Nanobody recognition of a Sporidiobolaceae NAD(P)-binding protein

The target is an NAD(P)-binding domain-containing protein from Sporidiobolaceae: MSLPRLVIVGGSGRVAVKFTHTASSHFAIDSLVRNKDHFDAISKAGATPKLLSLEDASVEELARDFNGADAVLFAAGAGGKGGKERTVKVDQDGAIKVFDALESLSGPKPYLVLVGALDTRDLSKPAPAHYTEEDKEASKKAHDAIGAYYDAKLVADQNLSKRTSFPWTVLRPGHLLDDSAKGRVELGVTHMGGVTRDDVASTLLALFRLSPEQREQVRGRALDLVQGSDRDMPVDEAVKQALGSGESSL

The starting nanobody, numbered sequentially along its chain, is: QVQLQESGGGLVQAGGSLRLSCTVSGRTFDNLVLGWFRQAAGKGREFVAAMIVPFGSTYHTDSVKGRFTISKDSAKNTMYLQMNSLKPEDTAVYYCAHIEYFDFDNLDAGDINWGQGTQVTVSS

Modelled complex:
């Protein structure tokens, strides 16, 4: 029996490589990367690397890569090269191109998980009602410090939120921690916080392993992911609780 | 516009320690992403460490993890790089940086405002 097929866009990222290590026994993974220097690490993690520059790829080329896939993980980012203007264009335009490619498929549509960011929001609107004064202060400082990062994530999230032709979920990790996996997270509508890369990878795997019926409960939702409070629970339990909650940070 | 002034470079023997300082003005210190880069002779500038000051979270490149520690004193608007167990391959010009774009997953930085740099030389 063959494994279900999953395509990673942005497969060389640290979260994506950690995901590949944990997911390769559950999925046949094609990992799209812009640089052949990453091929060995990806192969060692258990995936098939393929060279693809998201900036240069056409919608048609991406659609061919997604055709017949059961799932797609979008974990691409521009990195720091080329400045704010290039970063925003690559992060938002690249994501939109992937969404267009998924929309263009004539056969069954893969389940997309987009890796976004906690606190991606339109600052012209009031802060979320559940935010404490500490959350609002942290939010303001973070947007002052890295506003261009948030702006690109917001454009991508807003574009995706209008699409209904394929199943998708946005995972919104807090700031990434350099610690070892903790195995416990809070998932849903959260406060400001952080999360380890290993725990992001475990949460992604749990989302992709949901049944079709369970996926309908997270379809069209954005889920915040943090750790470090009394609300933390084992990753699989956190995902199950998120299914029932109906919460979305969109 | 942010202004950055490094100090603390010098000559040190292998195995020794050195602390670099970077005083920051022109912007609110606690609302910045700050970092250290280095450039060895004949090479490009490479990322060493960064701090998201509002969160207090720190990031270090793998080759310095465990040996170098980025830290801050917000009251003095100063960021530090404590360098222990220094090796000859750590020889470089070290730059304090204000980072306007930081990829927290891959530790890539863009839109960097640089300090003037301070030389660190590690002799065998």

All structures here are computed, and every change in binding reflects how a structure prediction model rates the interface, not a measurement.

1. The first candidate makes three swaps in the binder's CDR3: Y101H, N106L and L107R. Y101 lies against target G79, G80, T87 and Y149 and hydrogen-bonds to D91, while N106 bonds to the backbone of target R14 and L107 rests against that arginine. Predicted affinity holds level, so the starting design remains the running best. H101 bonds to target T87, L106 loses its hydrogen bond, and R107 pairs with target D178 but approaches the like charges of R14 and R197. Gains and losses may cancel.

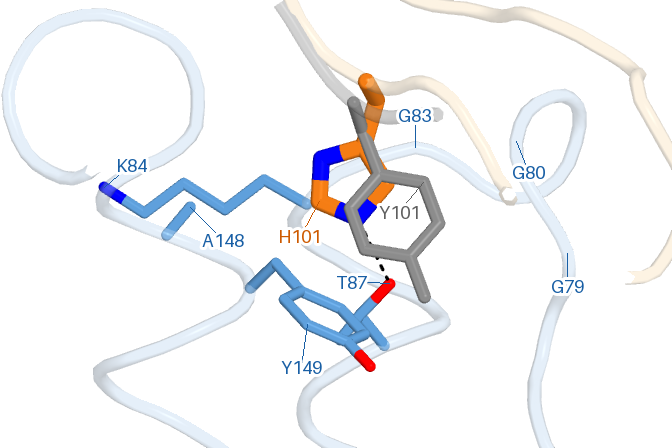
Y101H near target G80, K84 and T87, with the old side chain gray, the new one orange and target residues blue. These views use one predicted model apiece and draw its polar contacts as dashes; a bond that most other predictions lack is treated as absent in the text.

2. N31S shortens a CDR1 residue that contacts target K141 and hydrogen-bonds to D144. The swap is predicted to boost binding and joins the running best. S31 makes a backbone-to-backbone hydrogen bond with target A145, and binder V33 and P54 also reach that alanine. The smaller side chain probably lets the loop settle closer to this helix.

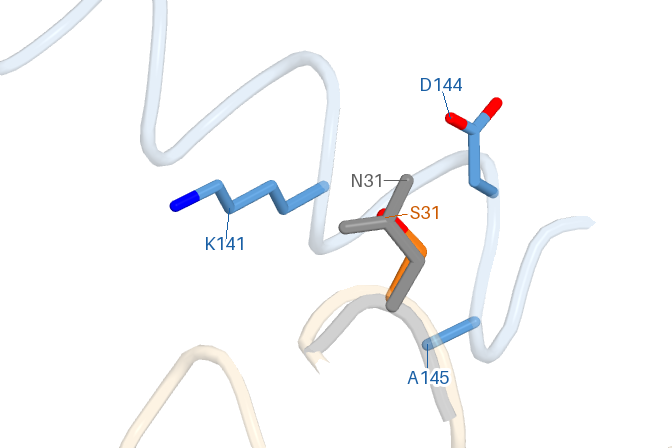
N31S with target K141, D144 and A145.

3. N106T replaces the asparagine bonded to the backbone of target R14. The score is essentially unchanged, and the swap is not kept. T106 only grazes target G13 and R14, which suggests that the lost bond contributes little.

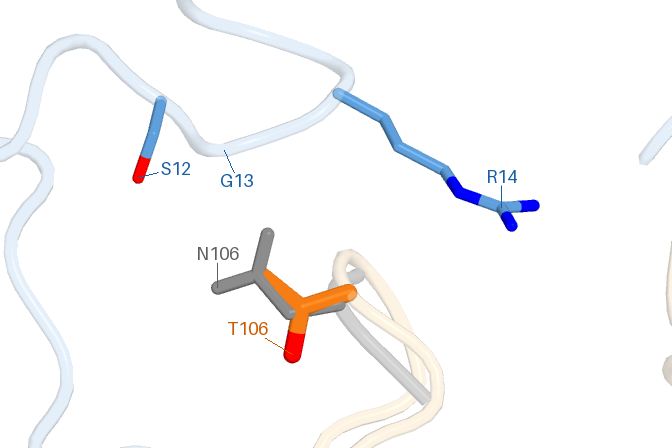
N106T with target S12, G13 and R14.

4. L107D puts an acid in place of the CDR3 leucine resting against target R14. Predicted affinity falls sharply. D107 forms a salt bridge with R14, but binder N106 loses its bond to that residue's backbone. An exposed ion pair may be a poor substitute for nonpolar contact with the arginine's long stem.

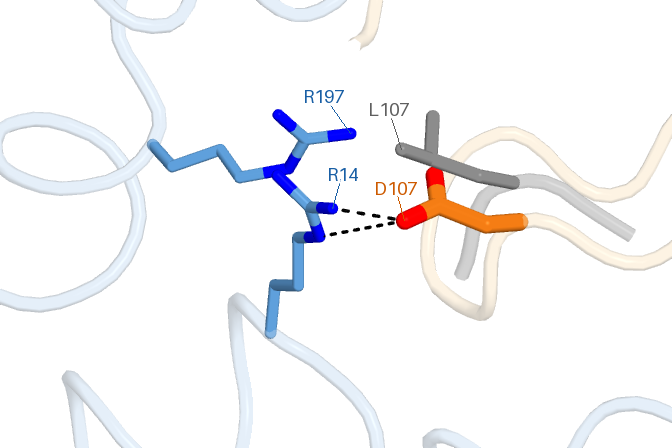
L107D with target R14 and R197.

5. L107R, now on its own, gives the same leucine beside target R14 a positive charge. This candidate is inferior by the score. R107 still touches R14 and bridges to target D178, but repulsion from R14 and R197 may outweigh that gain. Leucine is thus preferred to either charge, although the first candidate tolerates arginine in different company.

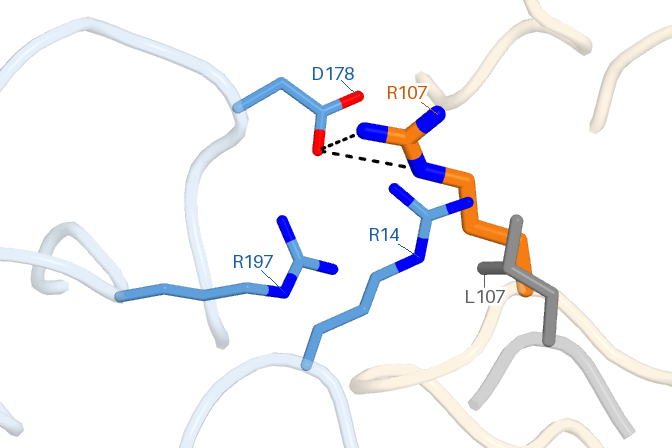
L107R with target R14, D178 and R197.

6. This candidate combines I52F in CDR2 with D103N and D108E in CDR3. Neither I52 nor D103 has a steady partner in the running best, while D108 lies against target G79. Predicted affinity rises, and all three swaps are carried forward. F52 meets target A142, I146 and H175, N103 bonds to the backbone of A78, and E108 brushes G79 and G80. An aromatic ring filling a largely nonpolar patch is a plausible cause, but the swaps cannot be separated here.

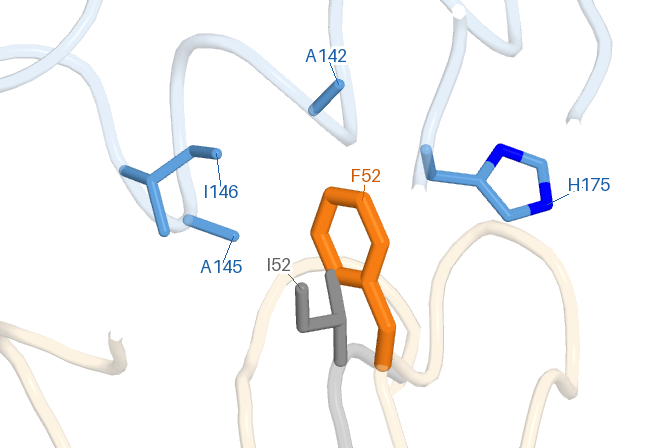
I52F with target A142, A145, I146 and H175.

7. D105E lengthens a closely engaged CDR3 acid. D105 hydrogen-bonds to the backbone of target R14 and V15, contacts G13 and L176, and holds R197 through both a salt bridge and a backbone hydrogen bond. The swap is predicted to diminish binding greatly. E105 keeps bonds to R14 and V15 but loses R197 and L176. With an extra methylene, the residue apparently cannot satisfy both sides of the site at once.

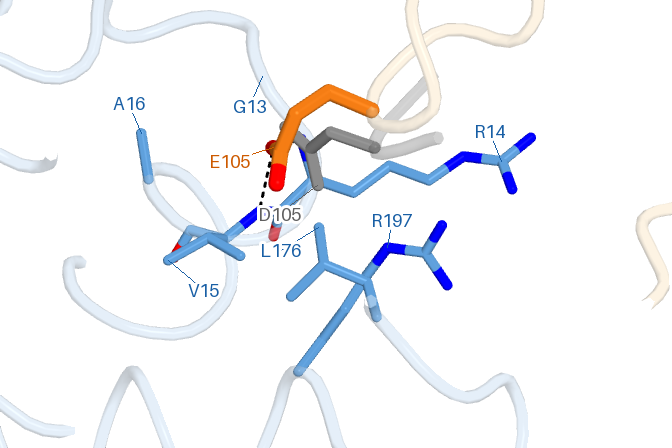
D105E with target R14, V15, L176 and R197.

8. D30E and S31E in CDR1 come together with P54E in CDR2. Binder D30 touches target K141, S31 skims K141, D144 and A145, and P54 sits against K141 and A142. The candidate is far inferior by the score. The model cannot place it reliably, so no new contacts can be read. Crowding acids near target D144 may be costly, but no single swap can be blamed.

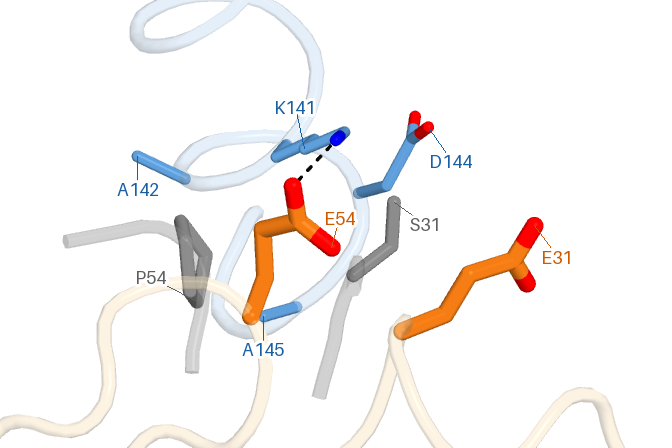
P54E and S31E with target K141, A142, D144 and A145.

9. N103G removes the CDR3 side chain that bonds to the backbone of target A78. Predicted affinity scarcely moves, and the running best keeps N103. G103 has only faint contact with target G79 and G80, while binder E108 gains contact with K81. The asparagine's bond appears dispensable.

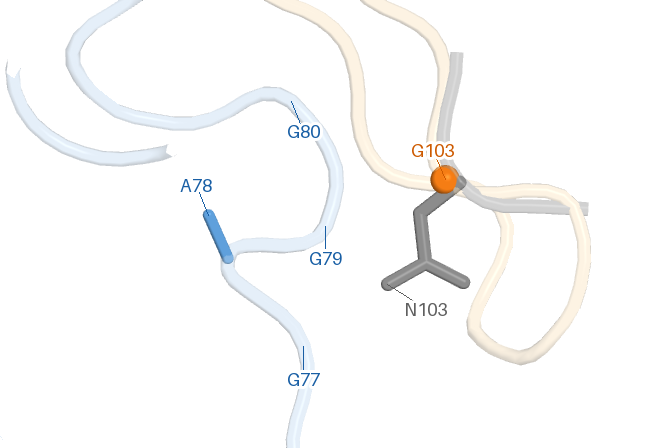
N103G with target A78, G79 and G80.

10. E108D restores the original acid where E108 brushes target G79 and G80. The candidate is level by the score, so E108 stays. D108 contacts target G79 and K81 and bonds to the backbone of G80, with no evident benefit. With positions 103 and 108 both tolerant, I52F becomes the likeliest source of the sixth candidate's gain, though it has not been tested alone.

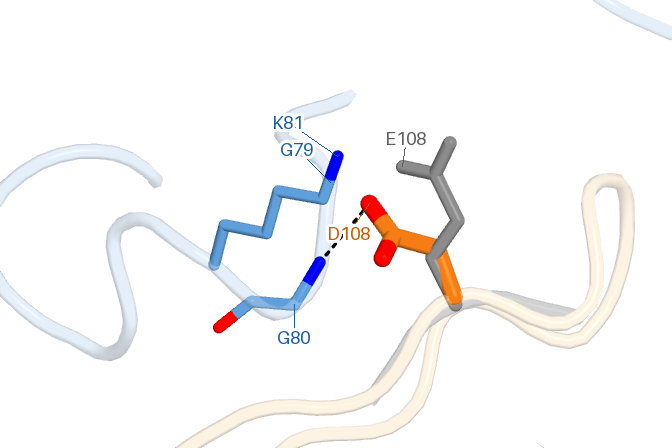
E108D with target G79, G80 and K81.

11. S31E is tried singly, replacing the serine that skims target K141, D144 and A145. It is predicted to diminish binding. E31 gains a salt bridge with target K140 but sits near the like charge of D144, and in CDR3 the binder's D105 and N106 each lose a hydrogen bond. Since serine also outperforms asparagine, this position seems to suit a small, neutral residue.

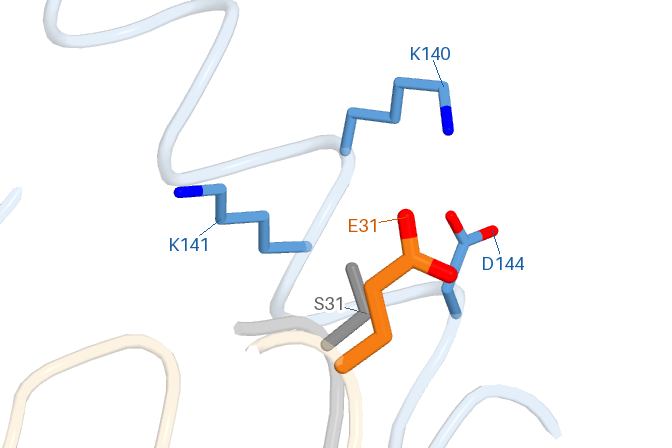
S31E with target K140, K141 and D144.

12. Three CDR3 swaps are combined: E100M, D105N and L107S. E100 grazes target A145, D105 bridges to R197 and bonds to the backbone of R14 and V15, and L107 leans on R14. Predicted affinity falls. M100 remains peripheral, N105 keeps much of the hydrogen-bond network without the salt bridge, and S107 bonds to target R14. Losing the charge at 105 or the nonpolar contact at 107 could each account for the decline.

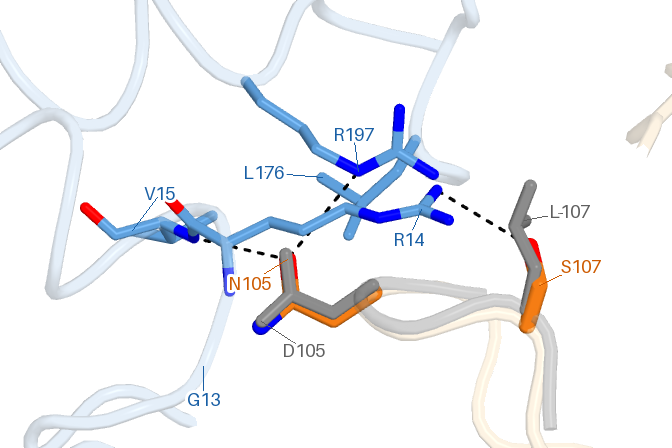
D105N and L107S with target R14, V15, L176 and R197.

13. L32R replaces a CDR1 leucine that has only slight contact with target A145. The predicted fall in affinity is large. R32 has the same marginal contact, so the interface does not explain the result. The leucine may instead support the binder's own loop structure.

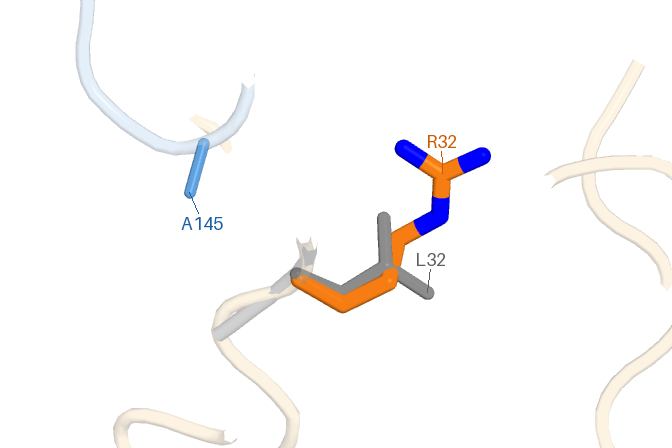
L32R with target A145.

14. F104V shrinks a CDR3 residue whose steady contact is a hydrogen bond from its backbone to target R197. The swap is predicted to diminish binding substantially. V104 keeps that bond and touches target L176, but binder F52 loses target H175 and binder G110 loses its backbone bond with target G80. The ring may brace the neighbouring loops, a role its direct contacts would not reveal.

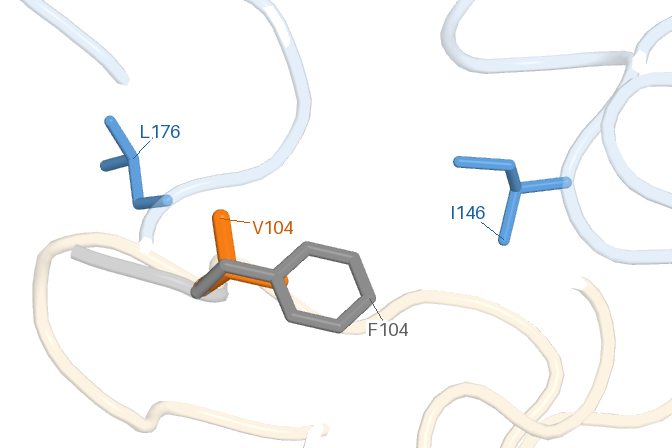
F104V with target I146 and L176.

15. P54V exchanges the CDR2 proline lying against target K141 and A142. The candidate is superior by the score and becomes the running best. V54 keeps both contacts and adds target A138, while binder D30 gains a salt bridge with K141 and binder D111 engages G83 and K84. A branched nonpolar side chain probably covers the helix's alanines more fully.

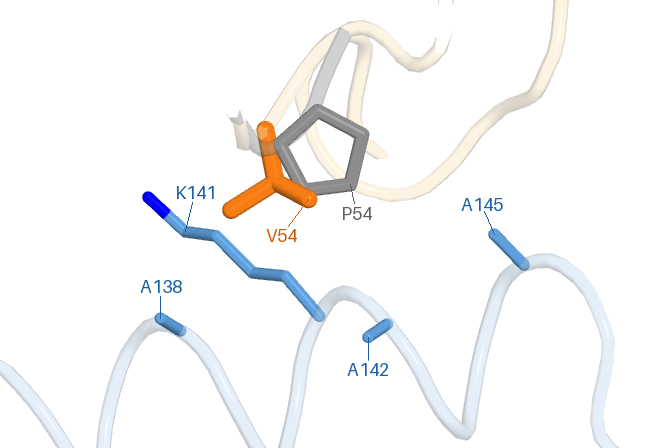
P54V with target A138, K141 and A142.

16. F52S and S57E in CDR2 are combined with I99W in CDR3. F52 rests against target A142, I146 and H175, S57 just reaches H175, and I99 has no steady partner. Predicted affinity falls steeply, and the running best stands. No trustworthy arrangement of the complex emerges. Removing the ring at 52 is a reasonable suspect, but the added acid or the bulky tryptophan could also be responsible.

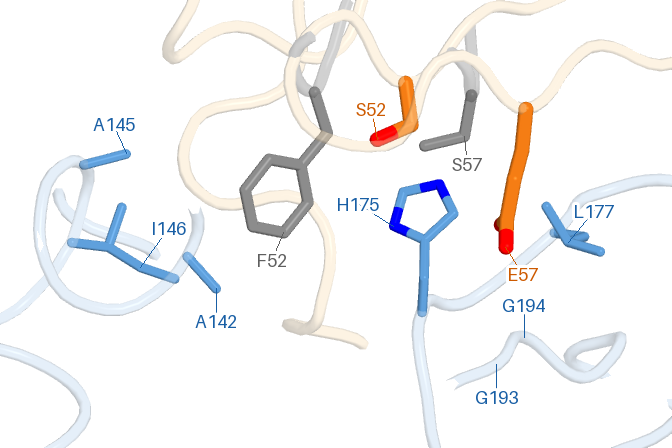
F52S and S57E with target A142, I146 and H175.

The best design overall is the fifteenth candidate, which carries N31S, I52F, P54V, D103N and D108E. It is far superior to the start by the score, and its interface is predicted with confidence: QVQLQESGGGLVQAGGSLRLSCTVSGRTFDSLVLGWFRQAAGKGREFVAAMFVVFGSTYHTDSVKGRFTISKDSAKNTMYLQMNSLKPEDTAVYYCAHIEYFNFDNLEAGDINWGQGTQVTVSS

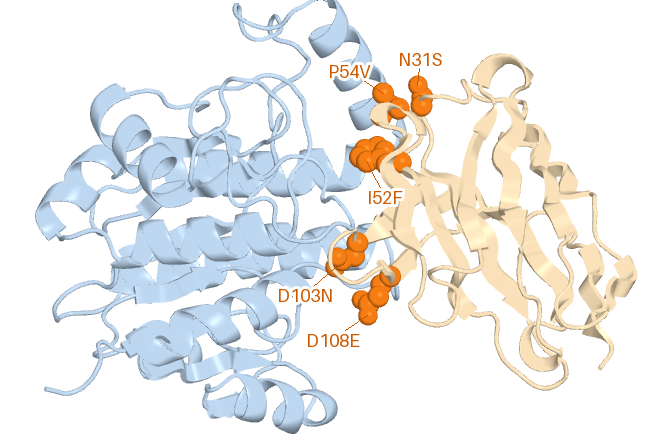
The final complex, with the target pale blue, the binder pale orange and side chains that differ from the start as orange spheres.

The predictions favor a binder that holds two main regions of this target. At target R14, V15 and R197, they favor a short acid at binder position 105 that reaches both the backbone and the R197 charge, supported by an aromatic ring at 104 and leucine at 107. Along target A138, A142, I146 and H175, they favor nonpolar cover from F52 and V54, with a small, neutral residue at 31 beside the helix. Binder F55 extends that cover to target M192, and Y101 lies along the target's glycine-rich loop, though neither is tested alone. Positions 103, 106 and 108 tolerate the alternatives tried.

The changes to avoid are lengthening D105, shrinking F104, charging position 107, and placing glutamate at 31 or arginine at 32. A new salt bridge is not enough on this surface: the single swaps that form one through the new side chain, at 31 and 107, all lower predicted affinity.